The target is the rRNA small subunit methyltransferase F RNA-binding PUA-like domain-containing protein from a Candidatus Aenigmatarchaeota archaeon.

Target sequence: MQVKEVRFYDREEIKELERIVEKNYGSRIDLSKFLVFESGKERKVWLLTKKFFEIDLSKLKINSFGLYFGKLKRNEKIHLSTEGAQLVGKNATKNVLELDEASALKFMQGSDLKIKLPKNCEAHNFVIIKRKGDILGCSLALEDGIKNLLPKSRRIIGIS

Starting minibinder: QKTIFEIFAYDEEDGLLVFISIEVDDDDVDDELLEQIREILKKLSSWKGVKVAVFVSSSLLSSSSSSSFLYYKYFSFRRR

A model of the two together, with the target as the first chain:
Amino acid sequence: MQVKEVRFYDREEIKELERIVEKNYGSRIDLSKFLVFESGKERKVWLLTKKFFEIDLSKLKINSFGLYFGKLKRNEKIHLSTEGAQLVGKNATKNVLELDEASALKFMQGSDLKIKLPKNCEAHNFVIIKRKGDILGCSLALEDGIKNLLPKSRRIIGIS
Amino acid sequence: QKTIFEIFAYDEEDGLLVFISIEVDDDDVDDELLEQIREILKKLSSWKGVKVAVFVSSSLLSSSSSSSFLYYKYFSFRRR
């Protein structure tokens, strides 16, 4: 896999992304300290240090670079990556679901959860999944629980 | 067969700053490639307060489990 042409956001696009994050999670995040880009056709948004261009990569074929932040969805929603959820969740006041230990374990194993949503969580939107001080990821809230969207690569695999 | 180099640069304040993935055929792993990677690591290490990690694996033995483990350790560190 080769580094592909990416589309860097201008100032207005970064502000729109910040607005979408605040709208959905109540988190005022300053993304202007990063380079922000989209790659591919799926509206996947990446963060990159502004120092990136100090690295001479001209002689190398790069497969991928940056920190995956999240995927923009219809209706001004965003499905955050686990890394994105950790950044946003520091100050999030909306769509944050605290799990007990047993539910957190089931979540990390890839299971859907059947639980009553707290009032701060909006059914049919994405929610940041939290256990005490740990942000575990981001998944889809439904009226009767959580549809687990944790990528397979992030799941705790059964013991062997 | 392929060799995969994964380079991470991070600091305590901002977390993961850079992730770079390089995938090459095993036969293409030579002194020139290793020197180019060394120059990248040298540059990243020159950034104040930044720590650098490199992982090397084979695509035949590689799994997403390795990436998940490193990700978890990194983000646990970043919360601090």

All structures and changes in binding described here are computed, not measured.

## Trial 1: F19M+I20F

The predicted affinity conferred by F19M+I20F roughly equals that of the baseline, the best design so far. Both positions lie on binder strand 2. M19 keeps the backbone hydrogen bond to target G66, which needs no particular side chain. F20 still meets target F52 and L57 but trades I62 for I55 and F65 as the binder repositions. Exchanging hydrophobic contacts seems to bring no net gain, and neither swap is kept.

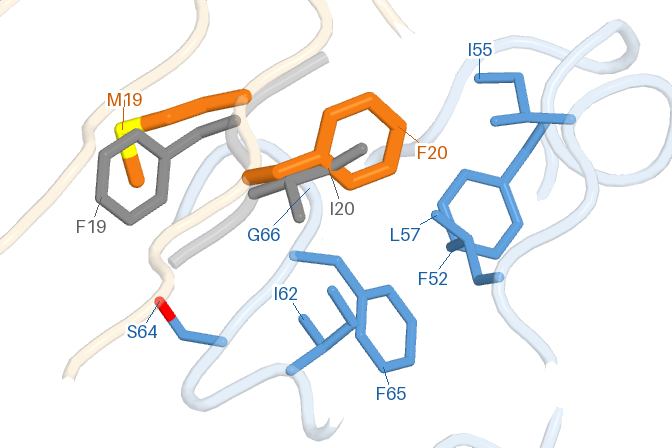
I20F and F19M near target F52, I55, L57, F65 and G66, with old side chains gray, new ones orange and target residues blue. The close-ups each come from a single predicted structure, whose polar contacts are dashed; the text counts only contacts that most of the models share.

## Trial 2: S21N+Q36N

Once S21N+Q36N is made, the modelled interaction is essentially preserved. On binder strand 2, N21 retains the backbone hydrogen bonds to target N63 and S64 and adds contact with N63. On helix 1, the shorter N36 still reaches target K59 and L60. The binder moves, but these polar replacements do much the same jobs, and the baseline stands.

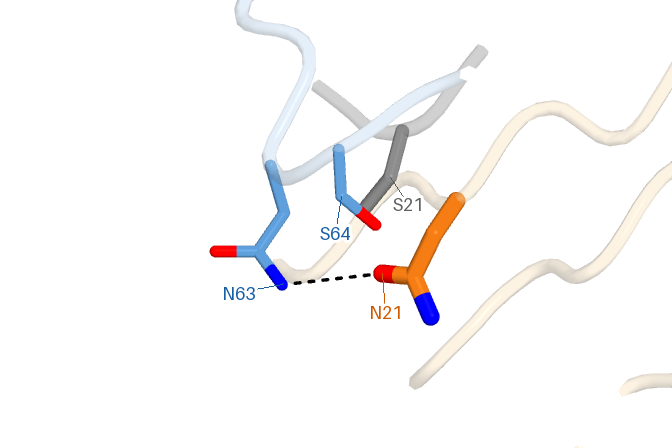
S21N beside target N63 and S64.

## Trial 3: F19I

According to the prediction, the F19I variant binds better than the baseline. Binder I19 keeps the backbone bond to target G66 and now rests against target L67. Isoleucine is β-branched and suits a strand, so it may both support the pairing and fit the neighbouring leucine. F19I enters the baseline.

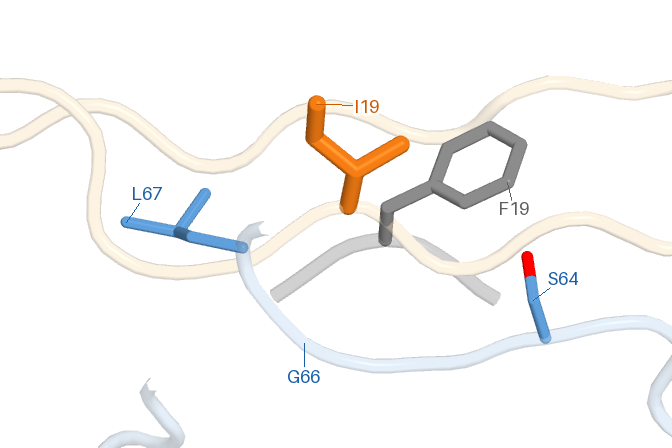
F19I with target S64, G66 and L67.

## Trial 4: D14Q+L16I+S65L+Y71W

Under D14Q+L16I+S65L+Y71W, binding is expected to be largely unaffected. In a binder loop, Q14 gives up the salt bridge to target K33 and only grazes it. I16 on strand 2 meets target L67 as leucine did, while helix 2 positions 65 and 71 make no lasting contact before or after. The salt bridge may be dispensable, unless another swap compensates. None is kept.

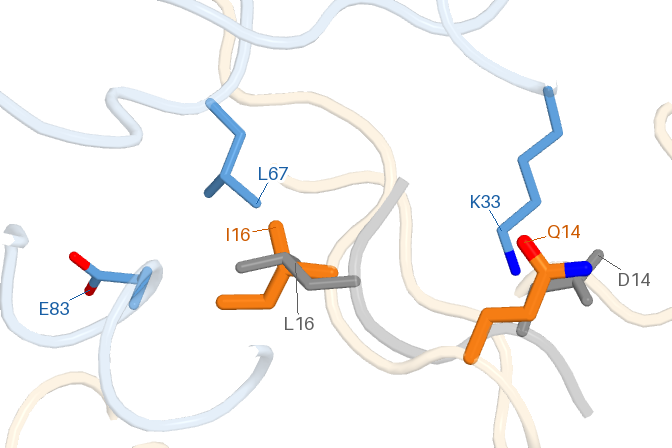
L16I and D14Q near target K33, L67 and E83.

## Trial 5: I20K+E23K+S67P+S68T

The computed affinity with I20K+E23K+S67P+S68T falls far below the baseline's, and the binder cannot be placed reliably. In the baseline, binder I20 lies against target F52 and I62, and E23 against target N63. Positions 67 and 68 on helix 2 have no stable target partner. Lysine in a hydrophobic site is a likely problem, but proline could also disrupt the helix, so the cause is unresolved. The set is dropped.

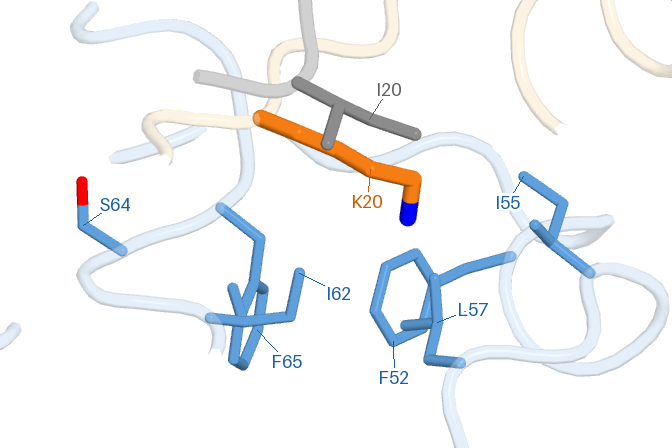
I20K among target F52, I55, L57, I62 and F65.

## Trial 6: L17K

Once L17K is made, the predicted interaction is undermined. Binder L17, on strand 2, only brushes target T49 and L67. Lysine loses even that, and the salt bridge from binder D14 to target K33 disappears. A charge here may unsettle the strand and adjoining loop, so L17 stays.

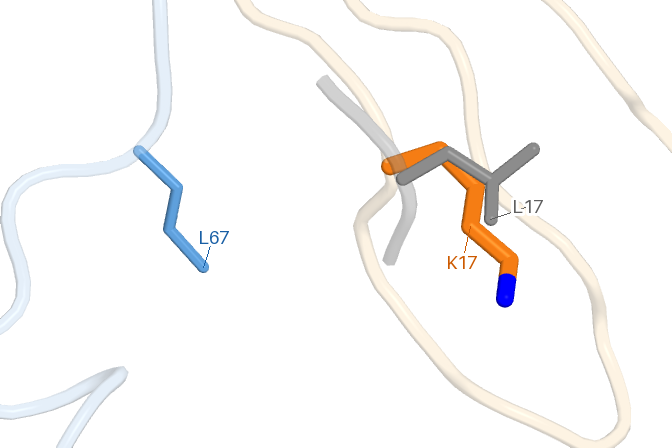
L17K near target L67.

## Trial 7: F75M+R79M

According to the prediction, F75M+R79M binds about as well as the baseline. On binder helix 2, M75 skims target Q86 as phenylalanine did. In the tail, M79 gains a faint contact with target D134, while binder I40 loses target L60. These peripheral changes appear to matter little together and are not kept.

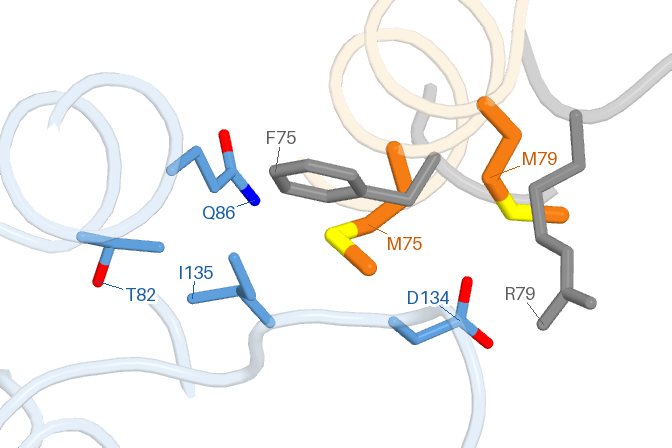
F75M and R79M near target T82, Q86, D134 and I135.

## Trial 8: S68L

Under S68L, the modelled interaction is practically unaffected. Neither serine nor leucine at this helix 2 position holds a contact with the target, so the added hydrophobic surface presumably has no partner. The binder retains S68.

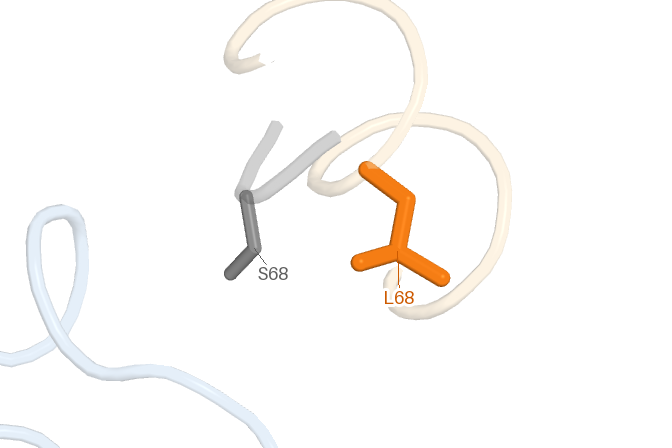
S68L, with the old binder laid onto the new pose and no target residue close enough to draw.

## Trial 9: S65D+Y71Q

The expected affinity with S65D+Y71Q is level with the baseline's. The binder's placement changes, but neither helix 2 position engages the target consistently in either design. These sites seem to tolerate polar residues as they did hydrophobic ones in trial 4. The baseline is unchanged.

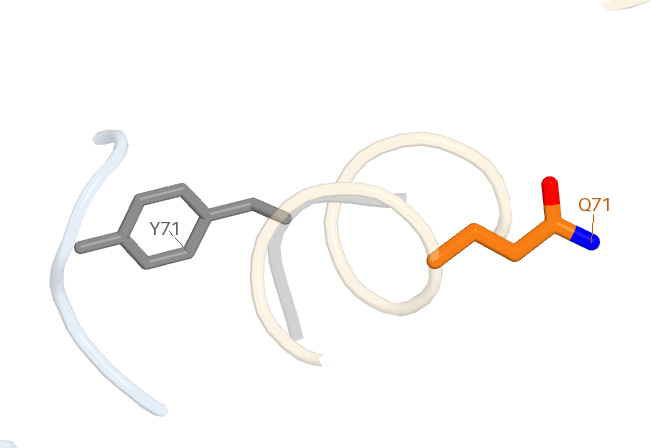
Y71Q, with the old binder laid onto the new pose and no target residue near enough to show.

## Trial 10: W47E

Once W47E is made, predicted binding is severely weakened, and no dependable arrangement of the complex emerges. Binder W47, in the loop after helix 1, covers target T49, K51 and I55 and hydrogen bonds to target E54. Glutamate probably fails by removing nonpolar cover and bringing a negative charge close to E54. The swap is discarded.

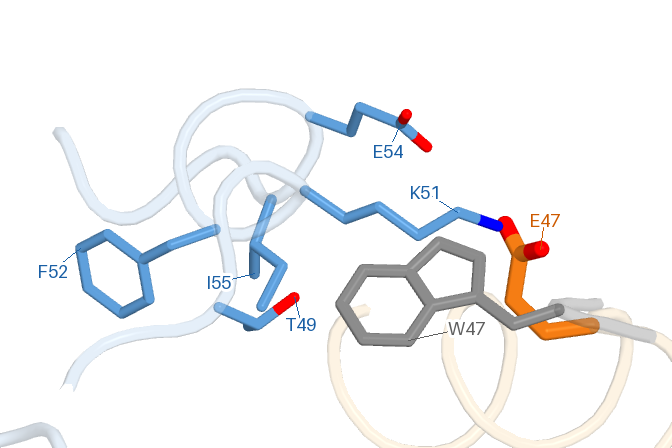
W47E laid onto the earlier design's pose, near target T49, K51, F52, E54 and I55.

## Trial 11: I19Q+S65L+Y71W+F75Y

According to the prediction, I19Q+S65L+Y71W+F75Y binds worse than the baseline, with its position on the target uncertain. S65L and Y71W were tolerated in trial 4, which points toward the other swaps. Glutamine replaces the binder's hydrophobic contact with target L67, making I19Q a plausible cause, though F75Y, beside target Q86, cannot be excluded. None is carried forward.

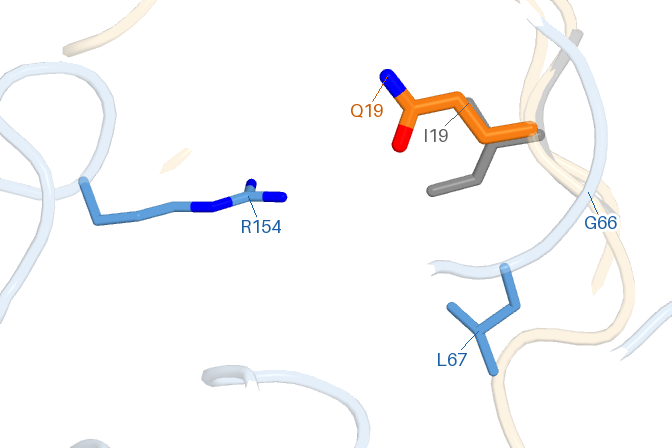
I19Q with target G66, L67 and R154.

## Trial 12: V18F+I22M+K43G+Y71R

Under V18F+I22M+K43G+Y71R, the computed interaction is strongly disfavoured, leaving no trustworthy model of the complex. On the baseline's strand 2, V18 contacts target F52 and G66, and I22 contacts target I62. K43 on helix 1 lies along target E54 and I55, while Y71 has no regular partner. Glycine removes a contacting side chain and may loosen the helix, but no single swap can be blamed. The baseline stands.

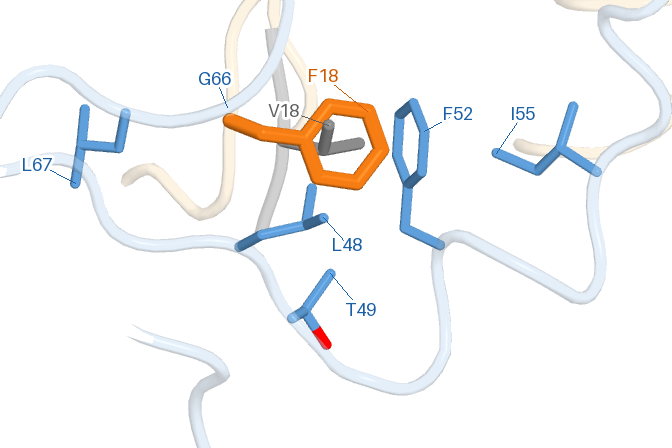
V18F among target L48, T49, F52, I55, G66 and L67.

## Trial 13: I20T

The predicted affinity conferred by I20T trails that of the baseline. Binder T20 keeps target I62 but loses F52. The binder settles differently, and added contacts from its D14 to target K33 and its V18 to target T49 do not compensate. Given the earlier phenylalanine and lysine variants, this site appears to want a sizeable hydrophobic side chain. I20 stays.

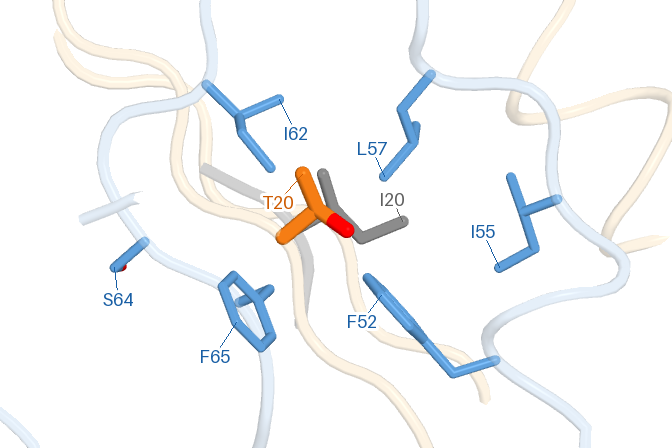
I20T among target F52, I55, L57, I62 and F65.

## Trial 14: F75S

Once F75S is made, the modelled interaction is weakened. Serine loses the binder's marginal contact with target Q86, the binder reorients, and its I40 leaves target L60. These contacts hardly explain the result, since the I40 contact also vanished in trial 7 without penalty. A bulky residue at 75 may support the binder's own fold, and F75 is retained.

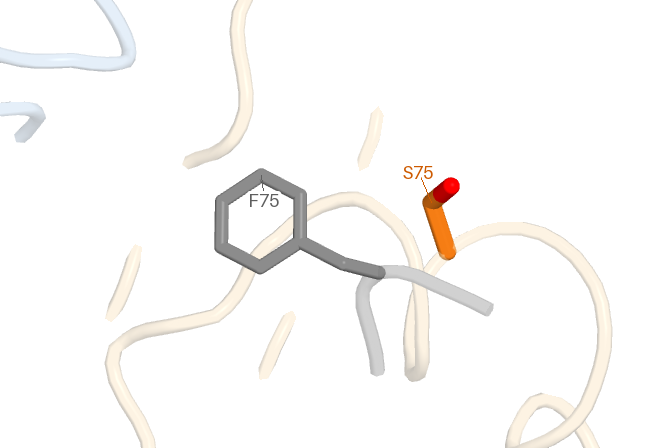
F75S, with the old binder laid onto the new pose and no target residue within drawing range.

## Trial 15: D14L+S21N+Q36N+W47L

According to the prediction, D14L+S21N+Q36N+W47L binds better than the baseline. Binder L14 exchanges the salt bridge with target K33 for contact with K33, F34 and T49. Binder L47 loses tryptophan's hydrogen bond and its reach to target T49 and K51, but lies against E54 and I55. N21 and N36 largely preserve their predecessors' contacts.

As the binder moves, its D11 on strand 1 meets target T49 and K51, hydrogen bonding to T49, while its E23 and I40 lose target N63 and L60. S21N+Q36N was neutral in trial 2, so the loop leucines are the likelier contributors, though neither is isolated. All four swaps join the baseline.

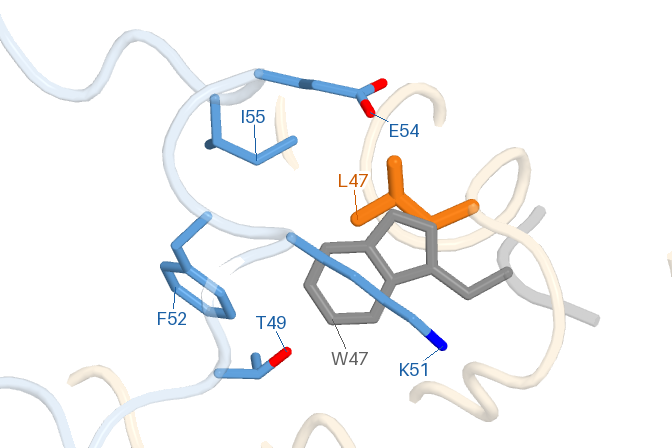
W47L near target T49, K51, F52, E54 and I55.

## Trial 16: L14F

Under L14F, the predicted interaction is disfavoured. Binder F14 reaches the same target residues, K33, F34 and T49. Elsewhere, binder I20 loses target F52 and binder L47 loses target E54, although binder A9 and N21 gain target F52 and S64. The larger ring may disturb how the rest of the binder sits, so L14 stays.

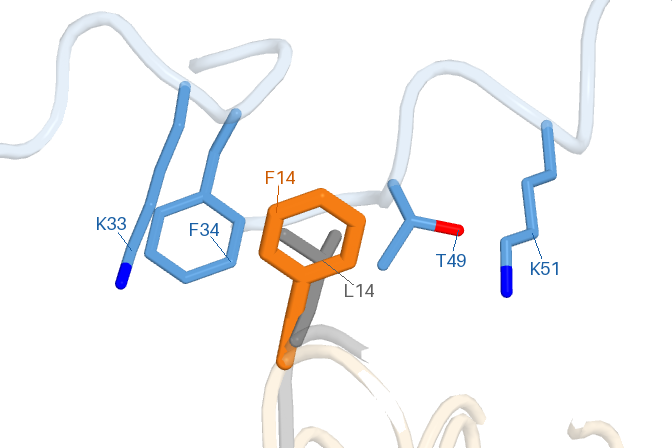
L14F beside target K33, F34, T49 and K51.

## Trial 17: D11T+I37L+I40V+L47M

The computed affinity with D11T+I37L+I40V+L47M is far below the baseline's, and the binding mode becomes uncertain. In the baseline, binder D11 hydrogen bonds to target T49 and forms a salt bridge with K51. Binder I37 and I40 on helix 1 meet target L60 and L57 respectively, and binder L47 meets E54 and I55. Threonine cannot keep the salt bridge, a possible cause, but the hydrophobic swaps are not tested separately. The set is dropped.

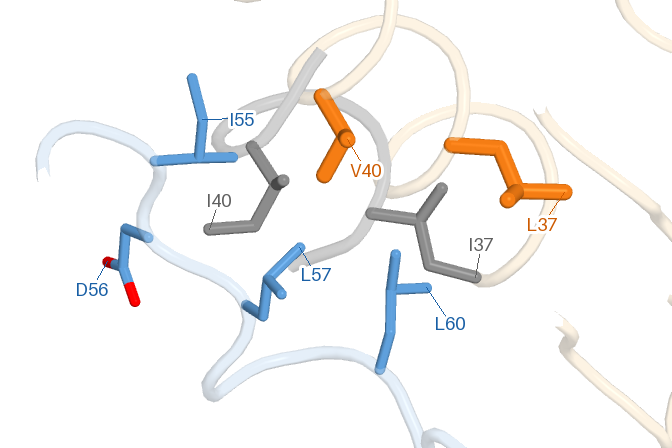
I40V and I37L near target I55, D56, L57 and L60.

## Trial 18: E23A+K43R

Once E23A+K43R is made, predicted binding is roughly preserved. Binder A23 stays at the fringe, near target K61 and N63. R43 gains a hydrogen bond to the backbone of target E54, and binder A9 picks up target F52, but binder L47 loses E54. The gains and loss may cancel, and neither swap is kept.

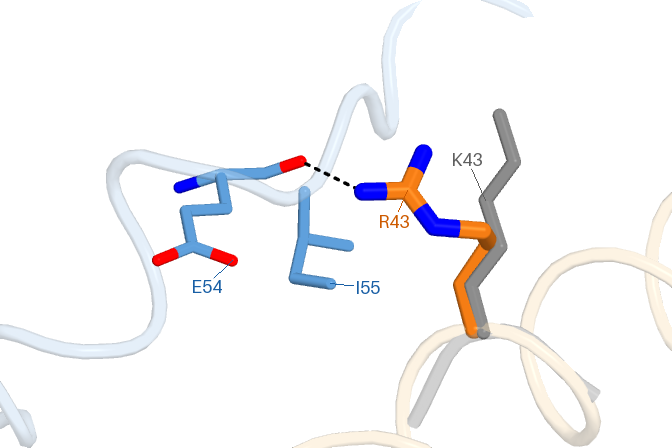
K43R beside target E54 and I55.

## Trial 19: V18F+I40V

According to the prediction, V18F+I40V binds better than the baseline. Binder V18 contacted target L48, F52 and G66. F18 gives up F52 but spreads across target F34, L47, L48, T49, G66 and L67, while V40 keeps target L57. Binder L16 yields target L47 and L48 and gains L87. Binder A9 and I20 gain target F52 and F65 respectively, and D11 sits less closely against target T49.

The ring filling a broad hydrophobic patch is the likeliest explanation, though V18F is not isolated. Both swaps appeared in poorly scoring sets, in trials 12 and 17, so such a result need not condemn every member. Both are kept.

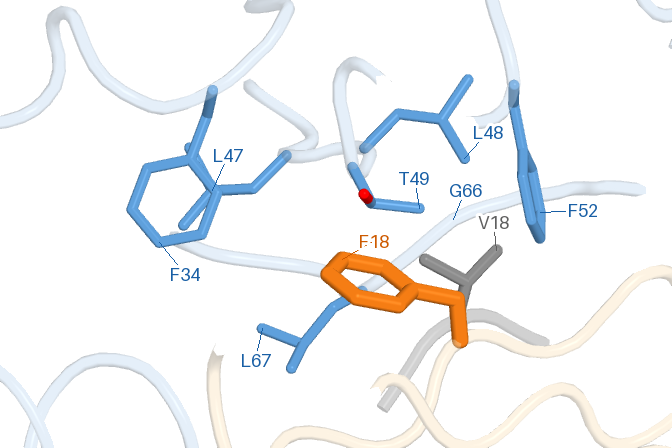
V18F among target F34, L47, L48, T49, F52, G66 and L67.

## The resulting design

The best design carries D14L+V18F+F19I+S21N+Q36N+I40V+W47L. It is predicted to bind far better than the start, with a confidently modelled interface.

Final sequence: QKTIFEIFAYDEELGLLFIINIEVDDDDVDDELLENIREVLKKLSSLKGVKVAVFVSSSLLSSSSSSSFLYYKYFSFRRR

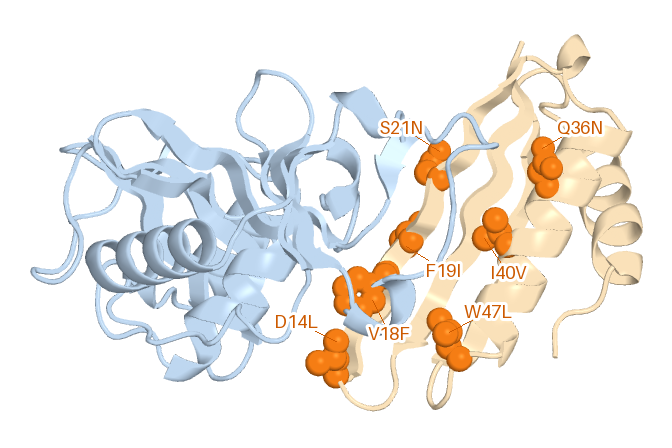
The final complex, with the target pale blue, the binder pale orange and side chains that differ from the start as orange spheres.

## What the target wants

The predictions favour a binder strand paired through positions 19 and 21 with the backbone of target G66, N63 and S64, lined with hydrophobic side chains. They favour isoleucine at 19, a sizeable nonpolar residue at 20 near target I62 and F65, and, in combination with V40, phenylalanine at 18 against the patch around target F34, L48 and L67.

Around that strand, the preferred design has leucines at 14 and 47, hydrophobic residues at 37, 40 and 44 facing target L60, L57, F52 and I55, and aspartate at 11 for target T49 and K51.

The predictions argue against lysine at binder position 17, threonine at 20, glutamate at 47, phenylalanine in place of L14 and serine at 75. Swaps at helix 2 positions 65, 68 and 71 offer no predicted gain.